Shaping a minibinder against a plasmid replication DNA-binding protein

A tryptophan, the only aromatic residue of the site, sits near one end of a helical surface on the target, a plasmid replication DNA-binding protein from a Pseudomonadales bacterium. A 64-residue minibinder lays two helices along this surface. All structures and binding changes here are computed predictions, not measurements.

Target: MQIAIKEVKEQWSISRSTIYKHIKNGKISRLDNGLFDVSEVIRVYGEPSKNTQIDIKETRIYDQEKNILLQKIAFLETQLSQAEKREEWLKGQVEKAQETIKLLEHKEQKTVTNKGLIRRLINSLK

Starting binder: NELIDFIKQQLEMLYIARAILAAEIASGSGSEEPREMYKEVDRNIKILEAILKELEEEERAASQ

Predicted structure:
């Protein structure tokens, strides 16, 4: 099991400056991820303060649940963004088609050259 | 003919849009908006296809 330095400080009532001193002199080792192995902390400092074993387990469960929820939020935000982009593209295609149809209906009512119609169509859809 | 080509290009995009909307409806999202948009896209396709047919007939007749 692994805990952060503030959990070592809180659960064993040891100042951060003391913990950093012990890391520096090799009394306790910090893992590559910046956390501490609870078994090592117990070996060096003994048992935590009253009720701390329950608190350590609850903190770990909370962190795991938080990380799962953060991953779900990130996934949902990505899905929402992709859906919004798709909707914008679909609306754009409908709008372009409606403009084309309106311009062609206007041509049917009047005699207009194809060159003039095409230029008006292109400019209206930009 | 530039106008015919332009209408064909728009129809190709509308066919893709209709397929996307059909897939969304089939997935059972329950949303009313994809069905409304599908109807609008399908209507525009039918109108543009009719116009394209008339333009192609005019072009064929003029070249004979």
């Amino acid at each position: 099991m692994q805990i952060a330095i503030k959990e070592v400080k809180e659960q064993w009532s040891i100042s951060r400056s003391t913990i950093y001193k012990h890391i520096k002199n090799g009394k306790i080792s910090r893992l590559d991820n910046g956390l501490f192995d609870v078994s090592e902390v117990i070996r060096v400092y003994g048992e935590p303060s009253k009720n701390t074993q329950i608190d350590i387990k609850e903190t770990r469960i909370y962190d795991q649940e938080k990380n799962i929820l953060l991953q779900k939020i990130a996934f949902l935000e990505t899905q929402l963004s992709q859906a919004e982009k798709r909707e914008e593209w679909l609306k754009g295609q409908v709008e372009k088609a409606q403009e084309t149809i309106k311009l062609l209906e206007h041509k049917e009512q009047k005699t207009v050259t194809n060159k003039g119609l095409i230029r008006r169509l292109i400019n209206s859809l930009k | 003919n530039e106008l015919i080509d332009f209408i064909k290009q728009q129809l190709e995009m509308l066919y893709i849009a209709r397929a996307i909307l059909a897939a969304e409806i089939a997935s059972g999202s329950g949303s009313e908006e994809p069905r409304e948009m599908y109807k609008e896209v399908d209507r525009n396709i039918k109108i543009l296809e009719a116009i394209l047919k008339e333009l192609e007939e005019e072009e064929r007749a003029a070249s004979q």

Residues numbered 86 and above belong to the target, and all others named here belong to the binder. The binder's first helix runs past Trp89, Gln93 and Thr100, while its second follows Leu90, Val94, Ile101 and Leu104. Each round mutates the current lead, initially the starting binder.

1. E24L/M37K replaces Glu24, which forms a salt bridge with target Arg86, and Met37, which rests against Leu90 and Lys91. Should these mutations be made, recognition of the target is predicted to deteriorate sharply. No reliable bound pose emerges, and the pair is dropped. A lysine beside Lys91 may be repelled, although the loss of the acid at position 24 could also contribute.

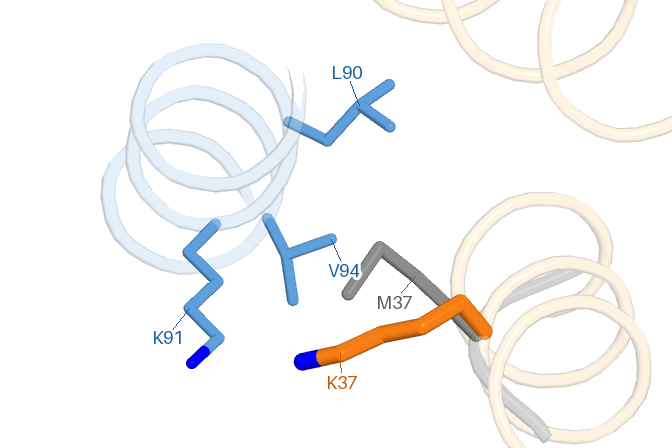
M37K overlaid on the earlier pose, with the old side chain gray, the new one orange and target Leu90, Lys91 and Val94 blue. These views use one predicted model apiece and draw its polar contacts as dashes; a bond that most other predictions lack is treated as absent in the text.

2. L14F/L48M alters two leucines, Leu14 against target Gln93 and Ala97, and Leu48 against Ile101. The predicted change in binding is a large decrease. The binder cannot be placed with confidence, so the current lead stands. One plausible cause is that a rigid phenyl ring needs more room than position 14 offers.

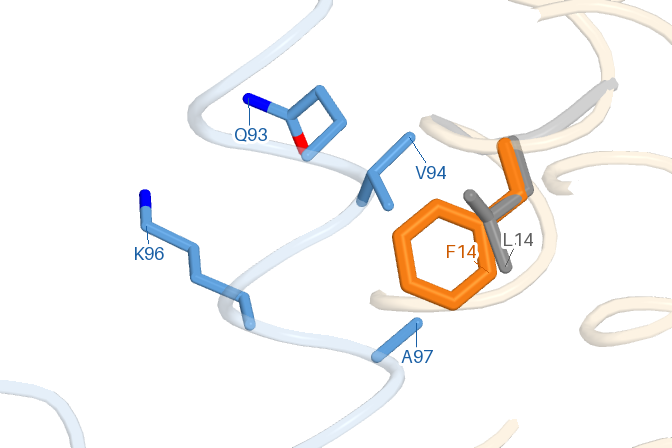
L14F overlaid on the earlier pose, beside target Gln93, Val94, Lys96 and Ala97.

3. Q10E/I47V/I51V changes Gln10, hydrogen-bonded to target Thr100, and shortens Ile47 and Ile51, which contact Ile101 and Leu104 respectively. If these mutations were made, predicted binding would be essentially untouched. Glu10 keeps the hydrogen bond, as a carboxylate can with a hydroxyl, and Val47 still meets Ile101, though Val51 only grazes Leu104. Preserving most of the chemistry probably explains the result, and the set is not kept.

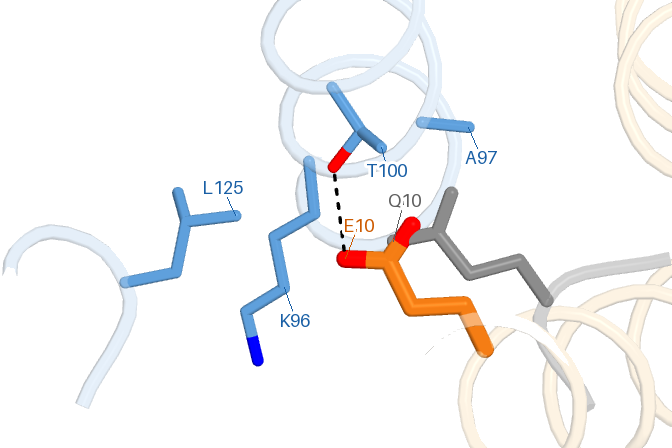
Q10E with target Lys96, Ala97, Thr100 and Leu125.

4. I16E/L21E substitutes glutamate for Ile16, which lies on target Trp89, and Leu21, which lies on Leu90. Once both are in the sequence, affinity is expected to be much lower. No convincing complex forms, and the pair is discarded. Carboxylates are costly to strip of water, and these nonpolar partners presumably offer little in return.

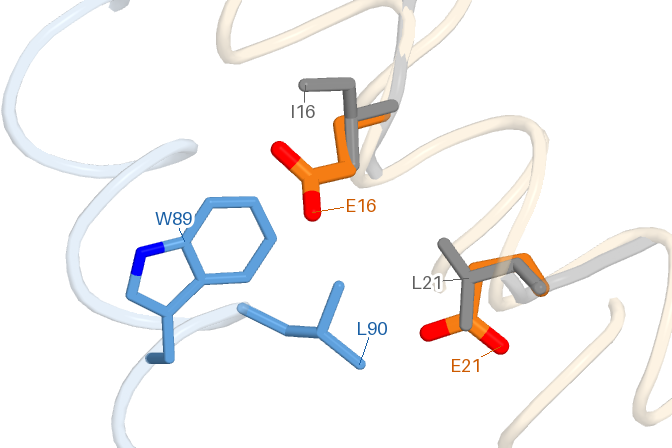
L21E and I16E overlaid on the earlier pose, with target Trp89 and Leu90.

5. E2L/E33Q removes two acids: Glu2 brushes target Ile118, and Glu33 sits near the like-charged Glu87. Should both be replaced, modelled recognition continues almost unaltered. Gln33 hydrogen-bonds to Glu87, Leu2 finds no lasting partner, and packing shifts elsewhere. Relieving the repulsion may be worth little where water already screens the charges. The current lead is retained.

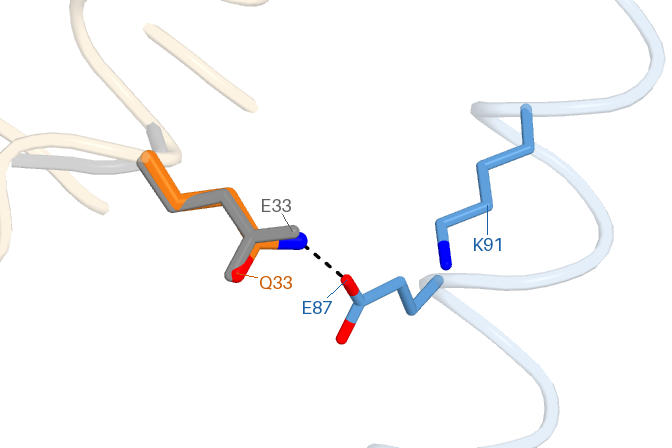
E33Q near target Glu87 and Lys91, with the old binder overlaid on the new pose.

6. I20D/I51L changes Ile20, which leans on target Arg86, and Ile51, which meets Leu104. The computed effect on binding is a steep decrease. With no trustworthy pose, the pair is set aside. Aspartate might seem a natural partner for arginine, but it is short, favors helices poorly and removes nonpolar surface. That may explain the loss, although Leu51 cannot be cleared.

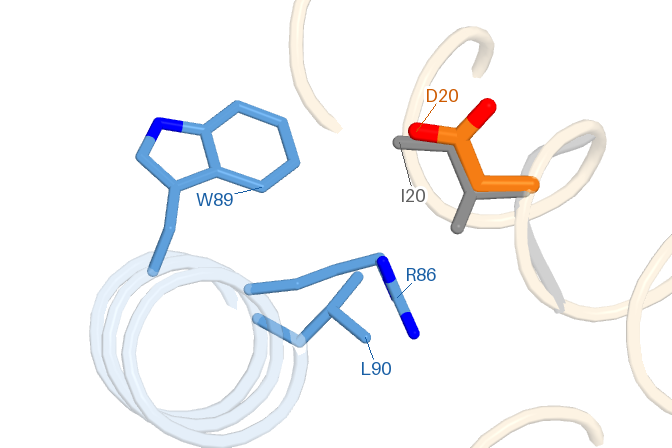
I20D overlaid on the earlier pose, with target Arg86, Trp89 and Leu90.

7. E2V/M37D revisits Glu2, at the edge of target Ile118, and Met37, against Leu90 and Lys91. If this pair were introduced, predicted binding would be severely compromised. The pose is uncertain, and the current lead stays. Since variants with either charge at position 37 fare badly, lost hydrophobic packing is a likelier explanation than repulsion alone.

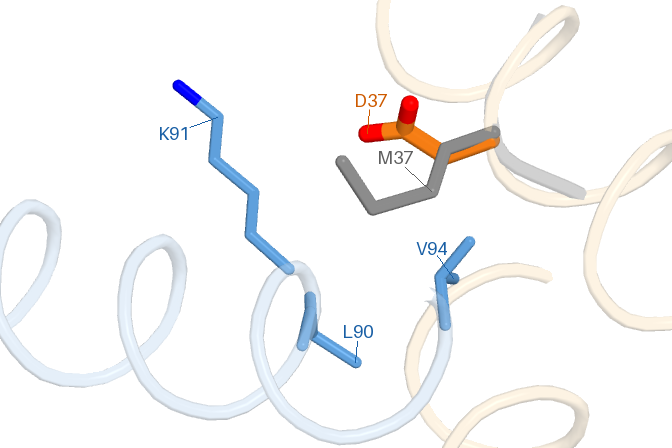
M37D overlaid on the earlier pose, with target Leu90, Lys91 and Val94.

8. F6L/M13G reduces Phe6, which contacts target Leu121 and Leu125, and Met13, which contacts Trp89 and Gln93. Once these mutations are in place, predicted affinity is higher, and the variant becomes the current lead. Leu6 only skims Thr100, and Gly13 hardly reaches its old partners. Elsewhere, binder Arg43 hydrogen-bonds to the Ile122 backbone and joins Lys46 against Leu125. Removing bulk may let the target's 117–125 helix settle against the binder's second helix, though neither mutation can be credited alone.

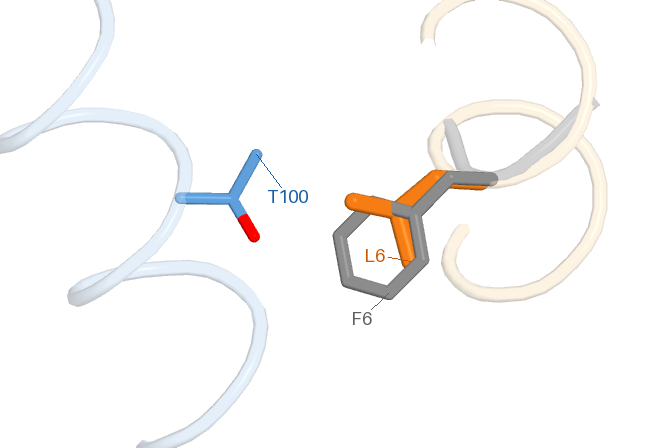
F6L near target Thr100, with the old binder overlaid on the new pose.

9. I7Y/R43M replaces Ile7, in light contact with target Leu104, and Arg43, which engages the Ile122 backbone and Leu125. Should these mutations be made, recognition is expected to deteriorate greatly. No dependable pose results, and neither is kept. Methionine cannot donate arginine's hydrogen bond, and tyrosine may crowd the space beside Leu104.

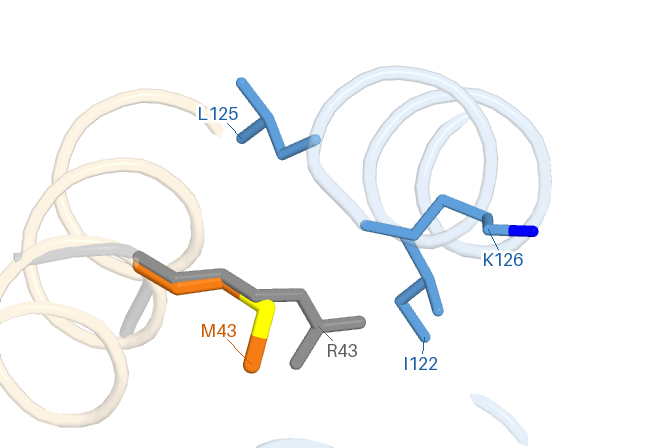
R43M overlaid on the earlier pose, with target Ile122, Leu125 and Lys126.

10. A17F/N44Q enlarges Ala17, which sits against target Trp89, and Asn44, which touches Ala97 and Ile101. The predicted binding change is a large decrease. The complex is poorly defined, and the current lead remains. A phenyl ring in place of a methyl group plausibly collides with the tryptophan, though the glutamine's part is unresolved.

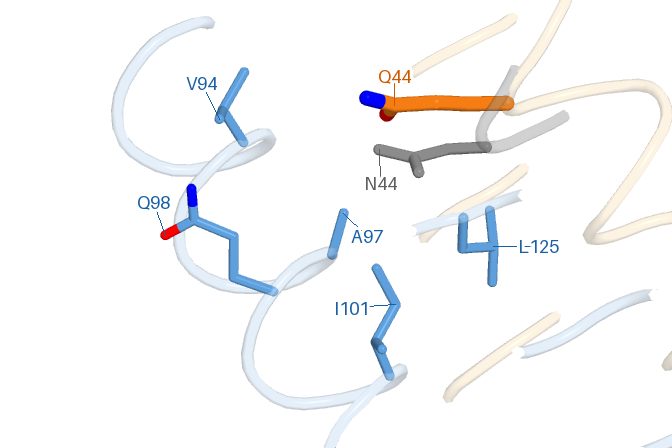
N44Q with target Val94, Ala97, Gln98, Ile101 and Leu125.

11. G13A/A17L/E40A changes Gly13 and Ala17, both by target Trp89, and Glu40, which contacts Val94 and hydrogen-bonds to Gln98. If all three were made, modelled binding would be badly compromised. No clear pose is found, and the set is dropped. Crowding at position 17 is again a suspect, but so are the added methyl at 13 and the missing carboxylate at 40.

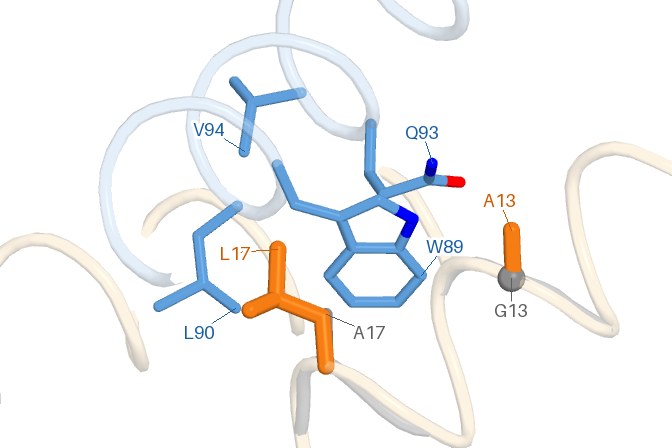
A17L and G13A overlaid on the earlier pose, with target Trp89, Leu90, Gln93 and Val94.

12. Q10S/L48M alters Gln10, which touches target Lys96 and hydrogen-bonds to Thr100, and Leu48, on Ile101. Once both are present, expected affinity is lower, so the current lead stands. Met48 spreads across Ala97, Thr100 and Ile101, but Ser10 loses the hydrogen bond, and Arg43 loses its own to Ile122. Serine is probably too short to engage Thr100 well.

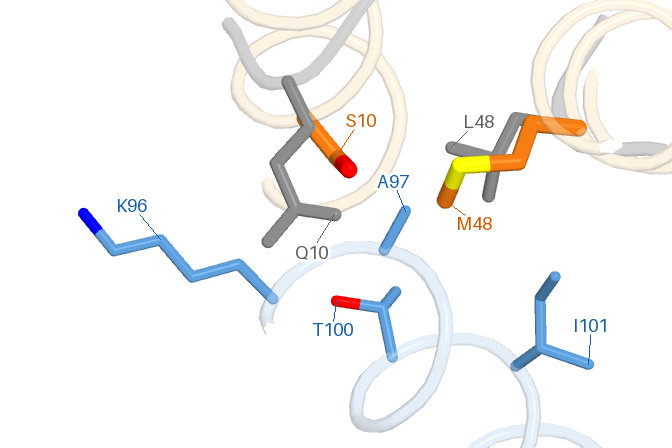
L48M and Q10S with target Lys96, Ala97, Thr100 and Ile101.

13. L21F/N44D/E54Y replaces Leu21 on target Leu90, Asn44 on Ala97 and Ile101, and Glu54 on Leu117. Should this set be introduced, predicted recognition deteriorates markedly, and it is not adopted. Both rings keep the old partners, while Asp44 retains only Ile101. The Ala17 contact with Trp89, the Leu14 contact with Gln93 and the Arg86 salt bridge disappear. A charge in the largely nonpolar surroundings of position 44 may unsettle the interface.

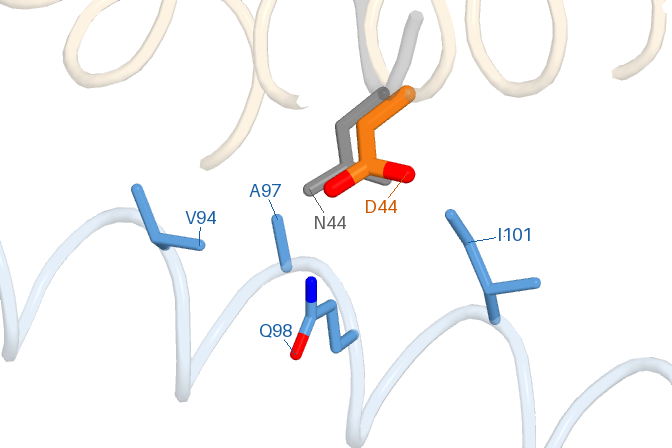
N44D with target Val94, Ala97, Gln98 and Ile101.

14. Q10N/I51V takes one carbon from Gln10, the partner of target Lys96 and Thr100, and one from Ile51, now against Leu104 and Ile118. The computed change in binding is an increase, and both mutations enter the current lead. Asn10 keeps the Thr100 hydrogen bond, Val51 adds Ile122, and Ile7 closes on Leu104. Arg43 trades its backbone bond for contact with Lys126. The shorter side chains may allow a closer fit, but their shares cannot be separated.

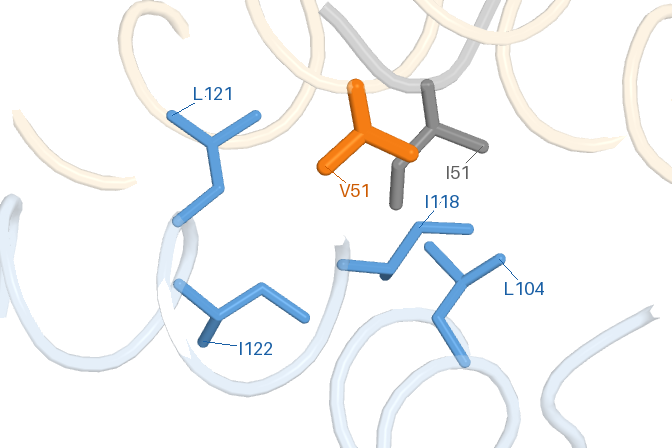
I51V with target Leu104, Ile118, Leu121 and Ile122.

15. E12S/E24Q/E54V neutralizes Glu12, which has no stable target contact, Glu24, paired with target Arg86, and Glu54, now just brushing Leu117 and Leu121. If these mutations were made, predicted binding would be improved, and all three are carried forward. Ser12 remains free, Gln24 only grazes Arg86 and Leu90, and Val54 stays marginal. The contacts do not explain the gain, though the salt bridge appears dispensable.

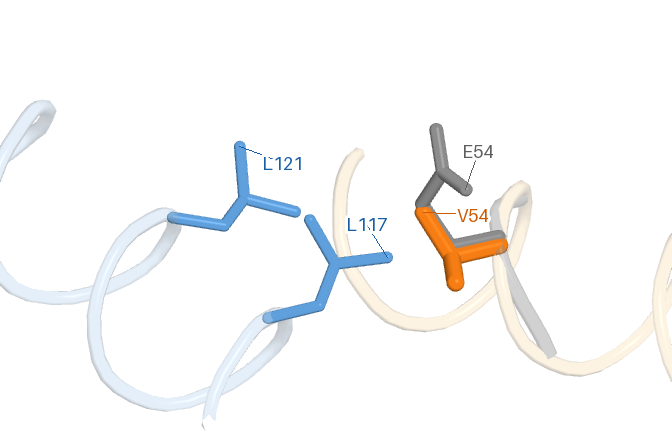
E54V with target Leu117 and Leu121.

16. I7A/A50L shrinks Ile7, on target Leu104, and enlarges Ala50, on Leu121. Once the pair is in the sequence, predicted affinity is far lower, and the current lead is kept. Ala7 loses touch with the target. Leu50 still meets Leu121, but its neighbors Ile47, Val51 and Leu55 lose Lys126, Ile122 and Ile118 respectively. The leucine may wedge that target segment away while the alanine leaves a gap.

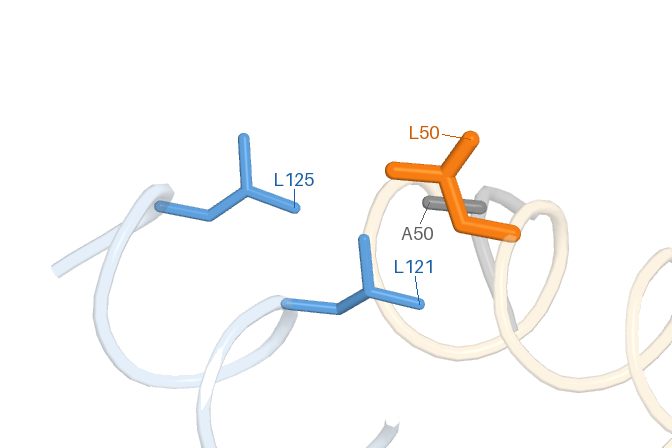
A50L with target Leu121 and Leu125.

17. L6Q/I47Y changes Leu6, now resting on target Thr100, and Ile47, nestled among Ile101, Ile122, Leu125 and Lys126. The modelled binding change is a large decrease, and the pair is rejected. Tyr47 retains only Ile101, Gln6 scarcely reaches Thr100, and Asn10 loses a hydrogen bond to the Ala97 backbone. Tyrosine is probably too large for a pocket shared by two target helices.

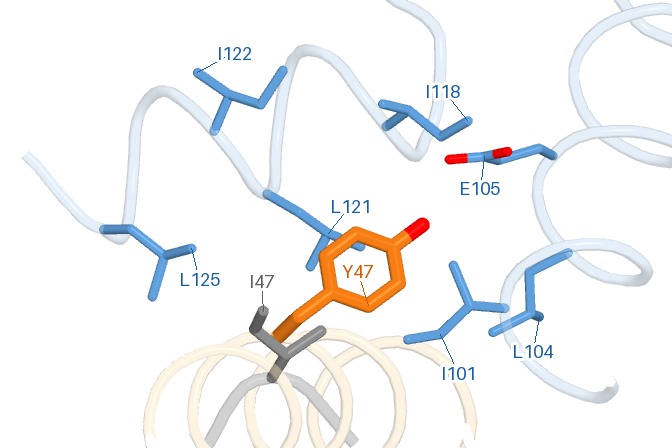
I47Y with target residues including Ile101, Leu104, Ile122 and Leu125.

18. L21Y/N44F puts rings in place of Leu21, on target Leu90, and Asn44, on Ala97 and Ile101. If both were introduced, predicted binding would be about the same, so neither is kept. Tyr21 holds Leu90, and Phe44 extends to Val94 and Gln98, but Ala17 and Ile20 slip off Trp89. Gains and losses may cancel. This tolerance of a ring at 21 also casts suspicion on Asp44 in round 13.

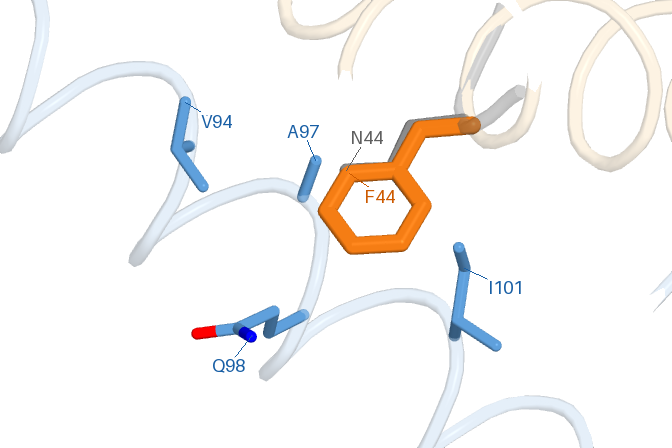
N44F with target Val94, Ala97, Gln98 and Ile101.

19. L6T/N44F replaces Leu6, on target Thr100, and again Asn44, on Ala97 and Ile101. Once these are in the sequence, expected affinity is essentially unchanged, and the current lead stands. Phe44 makes the same broad contact, while Thr6 only brushes Thr100 and Asn10 loses its bond to Ala97. Position 44 seems to accept a nonpolar ring without a clear net benefit.

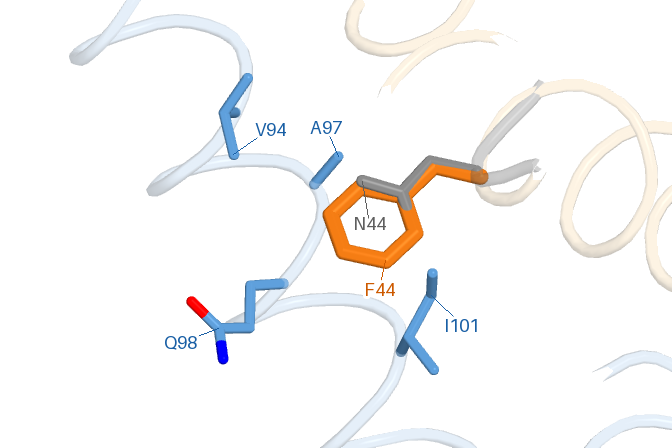
N44F beside target Val94, Ala97, Gln98 and Ile101.

The best design is the product of round 15, carrying F6L/Q10N/E12S/M13G/E24Q/I51V/E54V. Its interface is confidently modelled, and its predicted binding is far better than that of the starting binder.

Final binder: NELIDLIKQNLSGLYIARAILAAQIASGSGSEEPREMYKEVDRNIKILEAVLKVLEEEERAASQ

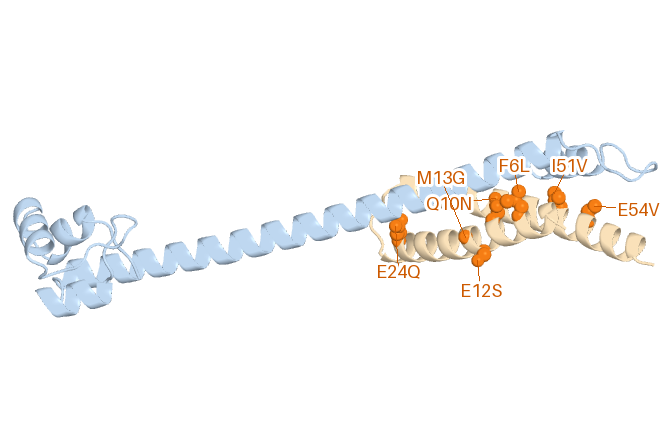
The final complex, with the target pale blue, the binder pale orange and side chains that differ from the start as orange spheres.

The predictions favor a mostly hydrophobic binding face with closely matched side-chain sizes, although every round combines mutations, so each preference is an inference. Around target Trp89 and Leu90, they favor nonpolar residues at binder positions 16, 20, 21 and 37, with alanine at 17 and glycine at 13. In the middle, Leu14 and Leu48 cover Ala97 and Ile101, Glu40 bonds to Gln98, and position 10 suits a polar group that reaches Thr100, such as asparagine. Toward target Leu104 and the 117–125 helix, they favor aliphatic residues: Leu6, Ile7, Ile47, Ala50 and Val51.

The predictions disfavor charges at 16, 20, 21, 37 and 44, added bulk at 14, 17, 47 and 50, and either tyrosine or alanine at 7. At the periphery, they prefer neutral residues at 12, 24 and 54, taken together, even at the cost of a salt bridge.